Engineer: The target is a SnoaL-like domain-containing protein from Nocardioides: MAETVQLLTTYAESIATRDWTRLRAVLADTTVVTLLHTGEQYDADGFVAFNRDYDGGWVFTADEVVDGGERGVLRAHVELEGETFHVATFASLDATSDRLTDLVEVWTEAVSPHPARG

The starting nanobody, numbered sequentially along the chain, is: DVQLVESGGGLVQPGGSLRLSCAASGRTSSSYAMGWFRQAPGKEREFVVAIAGNGFIYDAVSLEGRFTISRDNAKNTVYLQINSLRPEDTAVYYCASRRWPYGPFTDPNSRSYYWGQGTLVTVSS

Predicted complex (target, then binder):
Amino acid sequence: MAETVQLLTTYAESIATRDWTRLRAVLADTTVVTLLHTGEQYDADGFVAFNRDYDGGWVFTADEVVDGGERGVLRAHVELEGETFHVATFASLDATSDRLTDLVEVWTEAVSPHPARG
Amino acid sequence: DVQLVESGGGLVQPGGSLRLSCAASGRTSSSYAMGWFRQAPGKEREFVVAIAGNGFIYDAVSLEGRFTISRDNAKNTVYLQINSLRPEDTAVYYCASRRWPYGPFTDPNSRSYYWGQGTLVTVSS
Repeated sequence: MAETVQLLTTYAESIATRDWTRLRAVLADTTVVTLLHTGEQYDADGFVAFNRDYDGGWVFTADEVVDGGERGVLRAHVELEGETFHVATFASLDATSDRLTDLVEVWTEAVSPHPARG
Repeated sequence: DVQLVESGGGLVQPGGSLRLSCAASGRTSSSYAMGWFRQAPGKEREFVVAIAGNGFIYDAVSLEGRFTISRDNAKNTVYLQINSLRPEDTAVYYCASRRWPYGPFTDPNSRSYYWGQGTLVTVSS
């Protein structure tokens, strides 16, 4: 039974229910979260604040958690005002704290296939 | 809703400098990333620079550091300092605030932004 999968499940539930205390609890104190497209980096408190401060009607839904052993992947999506955004969140288990660390997120929005491919 | 009002555009000579301002009002937070895009005549809107709520700054590599962003959280205002202006910097400069929590910030076609109406910068001899 992979601990990373359990932590990512809790991570996703915490975001989906806007439980910021619970979200903070699954992140190691030394965590760095990287948003891959921009290179933005957040520490644990900053990442919680990043999510918390987006006030509005967005809805976060976990789609699957992939067990990679020491590193797992959460696939999820967000619905907001008729738009869908998809994310893959990579995270590792920090064995010292039994929390998530080394998070990398890749976000994209749902779009139609590129015309040149169709 | 968030409203963004740019100011500070104008006519300048090559080599000059300008400071653009973008005042945010309505539902705002210092945690929201804000930034600048520009659109030259006949060109697509392109990313210039942004500042995240934690102060992280990211910019378009091609701009050679001539564009500097800063933020005054007490006034909900971001500034764009443009130095060593060139004729190719002539464009309408748009302020943007991240509208959606998780969209890419650097894609000008993303629907994840609130947009200002723009301020024109003209660089000519």

Analyst: Structures and binding effects here are computed, and none has been checked by experiment.

Engineer: What does Y102P do in the nanobody's CDR3?

Analyst: Y102 has no assignable contacts, because the starting design cannot be placed reliably on the target. Predicted binding is essentially unchanged with proline, and the placement stays uncertain.

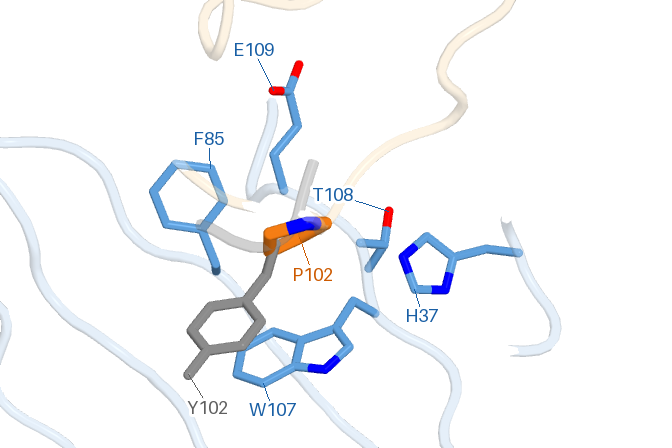
Y102P near target F85 and W107, parent overlaid on the variant's pose, with old side chains gray, new ones orange and target residues blue. In every panel, a dashed line is a polar contact in that particular model; only those that persist from model to model count as bonds in the text.

Engineer: And A33F, in CDR1?

Analyst: A33 likewise has no known partner. The mutation is predicted to be harmful, though without a dependable pose I cannot say why.

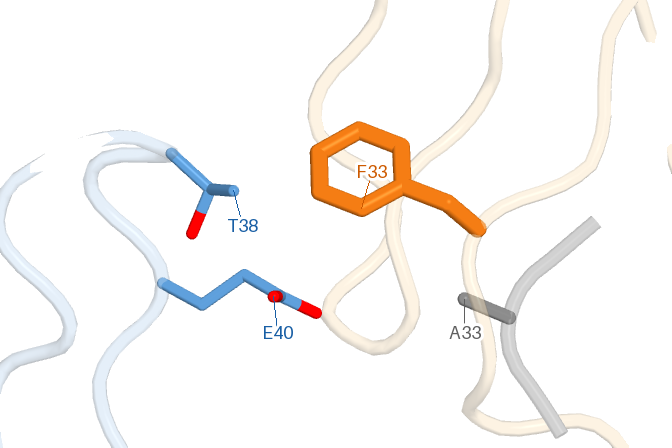
A33F with target T38 and E40.

Engineer: What about R111K in CDR3, also without defined contacts?

Analyst: It is predicted to be harmless, but no help. The lysine grazes target E83 and E109. Both side chains are positive, which may explain the tie.

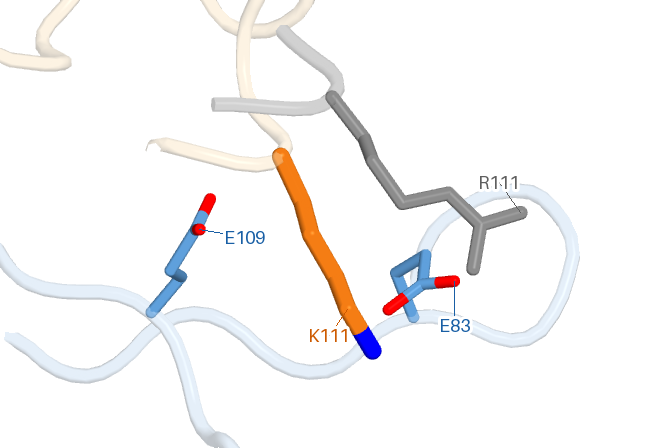
R111K with target E83 and E109.

Engineer: Suppose S31R in CDR1 joins Y102M, T106V and S110F in CDR3.

Analyst: None of the original residues has an established contact. The variant scores below the starting design and still lacks a reliable pose, so no single mutation can be blamed.

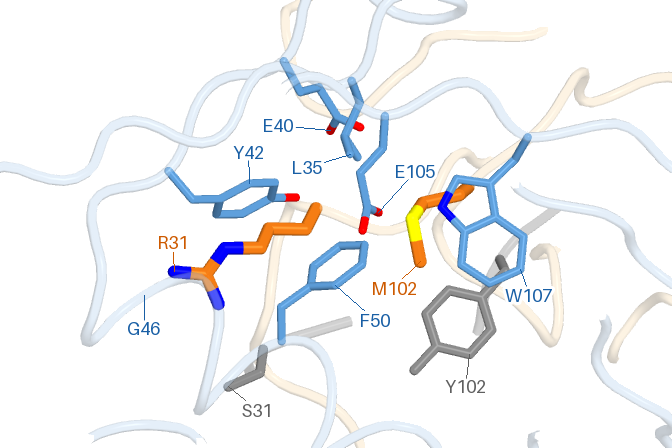
Y102M and S31R with target residues including L35, F50 and W107.

Engineer: Does W100F, a smaller aromatic in CDR3, matter?

Analyst: The tryptophan's partners are undefined at this point. Predicted binding is about the same, and with neither version settled on the target, that says little about the preferred ring.

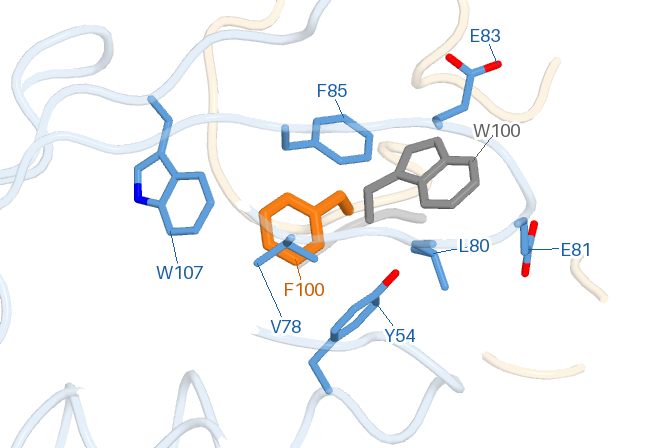
W100F with target residues including Y54, L80 and F85.

Engineer: How about Y32H and A33Y in CDR1, F56G in CDR2 and S110T in CDR3?

Analyst: Again the old contacts are unknown. The combination is expected to reduce affinity, and no clear interface emerges. Both variants with an aromatic at 33 fare worse, but this one cannot isolate that effect.

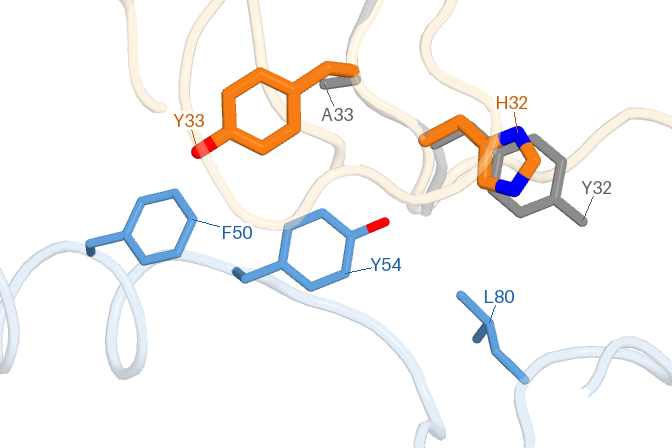
Y32H and A33Y near target F50, Y54 and L80, parent overlaid on the variant's pose.

Engineer: What happens with G103Y in CDR3?

Analyst: The glycine has no identifiable partner. Tyrosine is disfavored by the calculation and leaves the pose unresolved. The loop might need glycine's flexibility, but that is a guess.

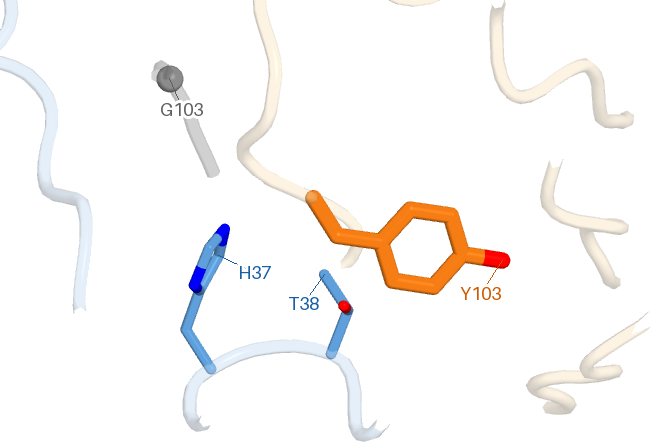
G103Y near target H37 and T38, parent overlaid on the variant's pose.

Engineer: Consider Y58E in CDR2 with Y102K, T106M and S112D in CDR3.

Analyst: These replace residues with no established contacts. Predicted binding is reduced, and there is no trustworthy interface to explain it. The starting design remains the parent sequence.

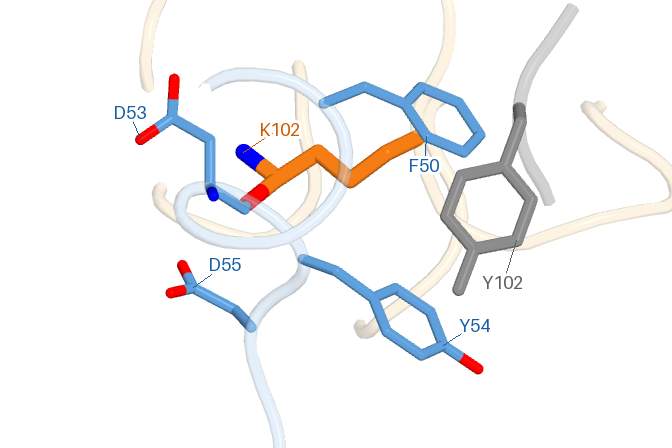
Y102K near target F50, D53, Y54 and D55, parent overlaid on the variant's pose.

Engineer: And Y32R, F56L, Y102I and D107T, spread across all three CDRs?

Analyst: The old residues again have no defined partners. This set is expected to enhance affinity and becomes the parent sequence, now with a credible pose. Binder R32 lies against target Y54 and forms a salt bridge and a hydrogen bond with D55, the latter to its backbone. Binder I102 packs against target F85, W107, T108 and E109. Binder L56 only brushes target T38, G39 and E40, while binder T107 makes no lasting contact. Charge pairing and hydrophobic packing plausibly help, but the mutations share the credit.

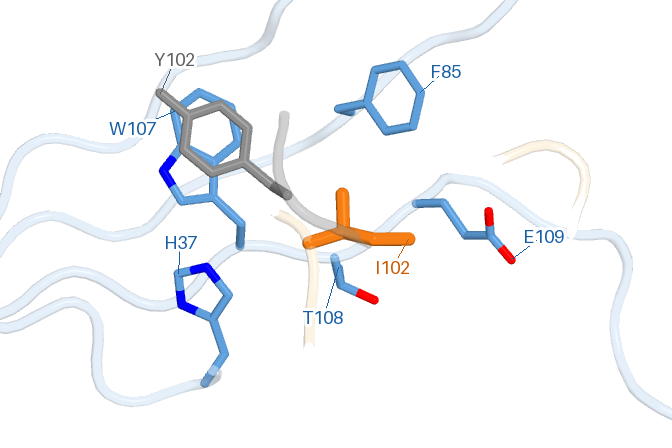
Y102I near target F85, W107, T108 and E109, parent overlaid on the variant's pose.

Engineer: Binder N109, in CDR3, has no persistent target contact. What does N109R do?

Analyst: Predicted binding is improved, so it is carried forward. The arginine only skims target E109. Elsewhere, binder R32 gains packing with target D55 and binder W100 with target L80, while binder P101 trades target F50 for L35. Attraction to the acidic surface or a resettling of the loop could be responsible.

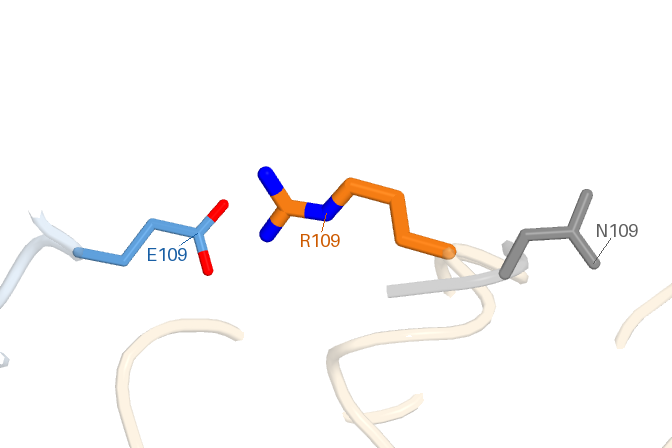
Binder N109R with target E109.

Engineer: P101 in CDR3 now rests against target L35 and Y54. What about P101F?

Analyst: It scores far below the parent sequence. Phenylalanine keeps those partners, adds target F50 and W107, and hydrogen-bonds through its backbone to target H37. However, binder L56 and Y58 lose contacts with target E40, and binder R32 stops packing against target D55. Proline may hold a loop shape that suits the wider interface.

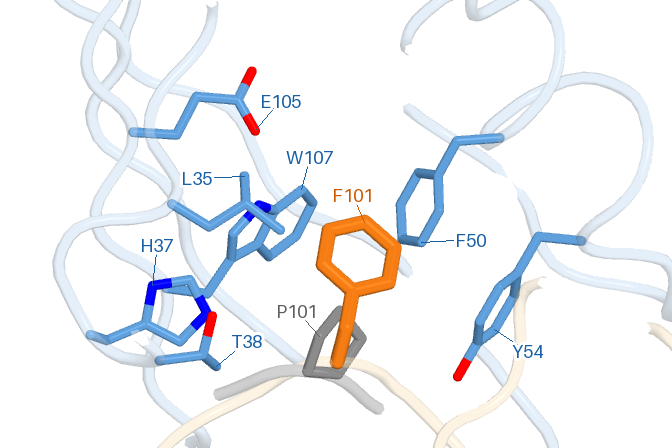
P101F with target residues including L35, H37, F50, Y54 and W107.

Engineer: Its neighbor I102 touches target F85, W107, T108 and E109. How does I102P fare?

Analyst: It is expected to reduce affinity sharply. Proline contacts target F50 and W107, with a backbone hydrogen bond to H37, but gives up the other partners. Binder R111 and S112 gain contacts with target E83 and E109, respectively, yet binder R32 loses its salt bridge and Y58 its bond to target E40. Proline probably made no difference earlier because there was no settled interface to disturb.

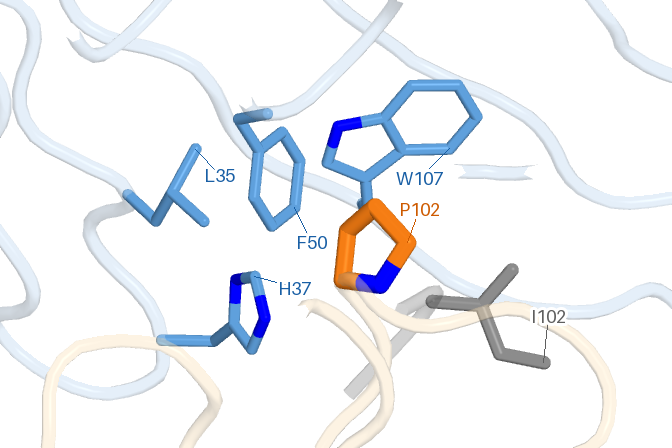
I102P near target L35, H37, F50 and W107, parent overlaid on the variant's pose.

Engineer: And S110A, at a CDR3 serine with no steady partner?

Analyst: Predicted binding is effectively unchanged. Alanine makes no lasting contact either, so the hydroxyl seems dispensable. The parent sequence keeps serine.

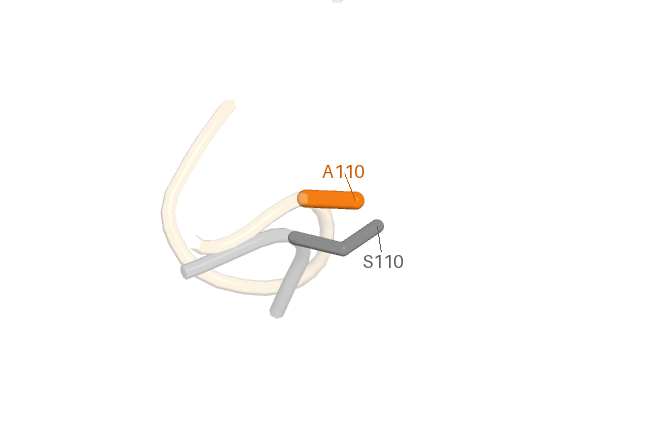
S110A, with no target residue close enough to draw.

Engineer: S29 in CDR1 hydrogen-bonds to target D55 and the backbone of target D53. What does S29R do?

Analyst: It is favored by the calculation and joins the parent sequence. Arginine gives up those bonds and packs against D53. Binder S30 now bonds to D55, binder S31 pairs backbones with D53, and framework D1 bonds through its backbone to target E81. Binder S31 and N54 lose packing with target Y54 and E40, respectively. The neighboring serines seem to compensate, and a positive charge may suit this acidic patch, although R29 forms no salt bridge.

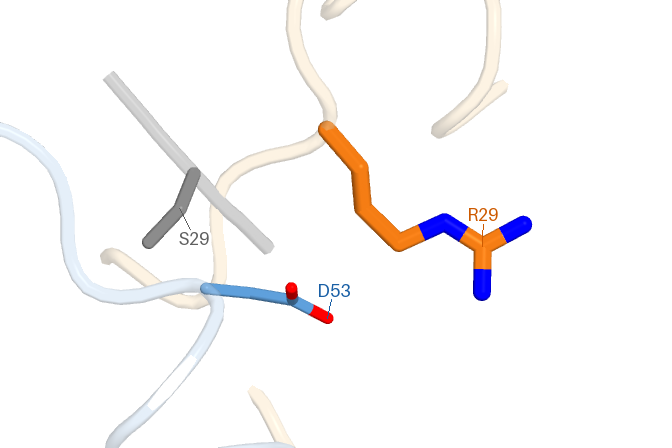
S29R near target D53, parent overlaid on the variant's pose.

Engineer: Y114 in CDR3 packs against target E81 and hydrogen-bonds to it. What about Y114N?

Analyst: The variant scores level with the parent sequence, so tyrosine stays. Asparagine hardly reaches E81, but binder R32 gains a salt bridge to it, and binder S31 and N54 recover their packing. Hydrogen bonds from binder D1, S31 and P101 are lost. These shifts may roughly cancel.

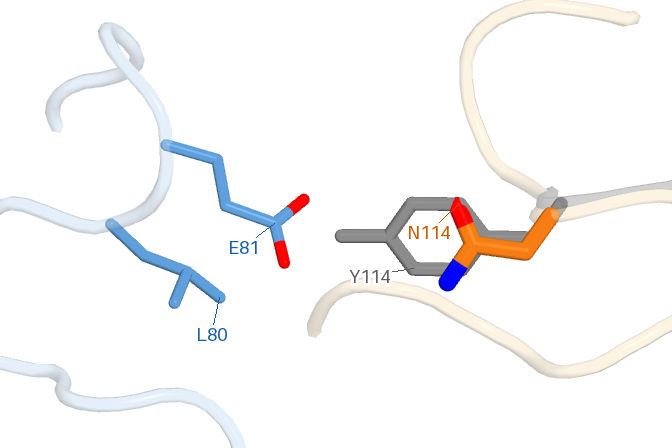
Y114N with target L80 and E81.

Engineer: Take R32Y, Y58L, R98A and I102P together. What do the current residues touch?

Analyst: R32 holds target Y54 and D55, and I102 sits against the target's F85 and W107 patch. Binder Y58 hydrogen-bonds to target E40 and the T38 backbone. R98, in CDR3, forms a salt bridge with E40 and a backbone hydrogen bond to target Y54. The combination is predicted to be very harmful, and no reliable pose survives. Losing several anchors is the likely cause, though I102P was already costly alone.

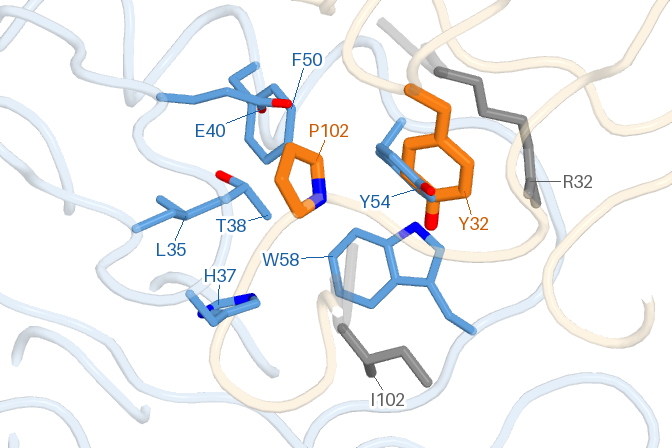
R32Y and I102P near target residues including F50 and Y54, variant overlaid on the parent's pose.

Engineer: What about Y58M alone, replacing the tyrosine that bonds to target T38 and E40?

Analyst: Predicted binding is greatly reduced, and the pose becomes uncertain. Methionine has neither the hydroxyl nor the rigid ring, so those hydrogen bonds probably help position the nanobody.

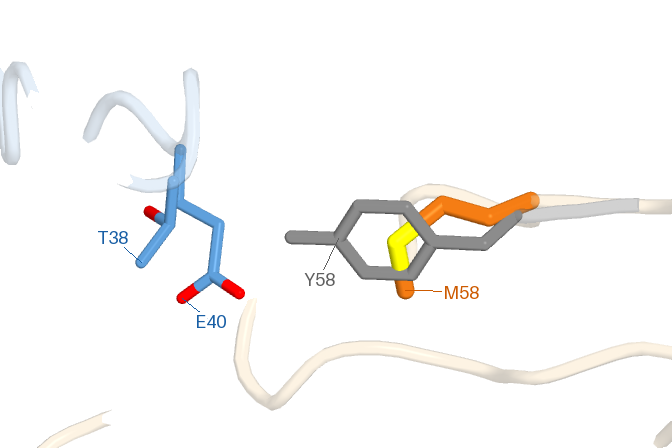
Binder Y58M near target T38 and E40, variant overlaid on the parent's pose.

Engineer: And R32K, L56M, P101G and Y114L together?

Analyst: On the target, R32 engages Y54 and D55, L56 touches E40, P101 contacts L35, H37 and Y54, and Y114 meets E81. The variant is strongly disfavored by the calculation and has no dependable pose. Glycine may loosen CDR3, and lysine may not reproduce arginine's bonding, but these effects cannot be separated.

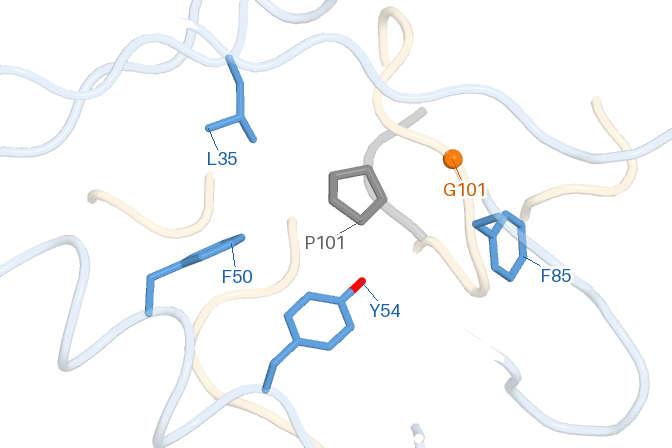
P101G near target L35, F50, Y54 and F85, variant overlaid on the parent's pose.

Engineer: Which design comes out best overall?

Analyst: The one carrying S29R, Y32R, F56L, Y102I, D107T and N109R. It has a confidently modeled interface and scores far above the start: DVQLVESGGGLVQPGGSLRLSCAASGRTRSSRAMGWFRQAPGKEREFVVAIAGNGLIYDAVSLEGRFTISRDNAKNTVYLQINSLRPEDTAVYYCASRRWPIGPFTTPRSRSYYWGQGTLVTVSS

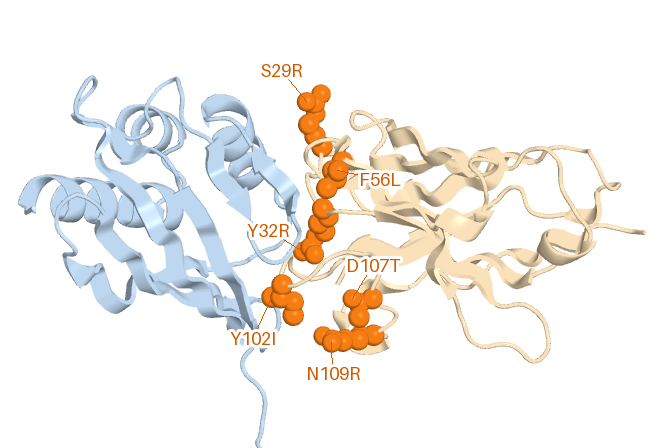
The final complex, with the target pale blue, the binder pale orange and side chains that differ from the start as orange spheres.

Engineer: So what does this target want from a binder?

Analyst: The predictions favor a hydrophobic CDR3 tip surrounded by polar anchors. Binder W100 packs among target Y54, W58, V78, L80, F85 and W107, although its replacement was examined only before a pose emerged. Beside it, they favor rigid proline at 101, against target L35 and Y54, and branched isoleucine at 102, against target F85 and W107.

The surrounding acidic residues suit positive side chains: binder R32, R98, R99 and R111 pair with target D55, E40, E81 and E83, respectively. Arginines at binder 29 and 109 are each predicted to help without forming salt bridges. Binder S30 and S31 supply hydrogen bonds around target D53 to D55, and binder 58 appears to need tyrosine for target T38 and E40.

Binder 110 tolerates alanine and 114 tolerates asparagine. The predictions argue against phenylalanine at 101, proline at 102 and losing the tyrosine at 58, and, less firmly, against aromatics at 33 or 103. They do not reward extra local contacts that come at the expense of the anchors on target E40 and D55.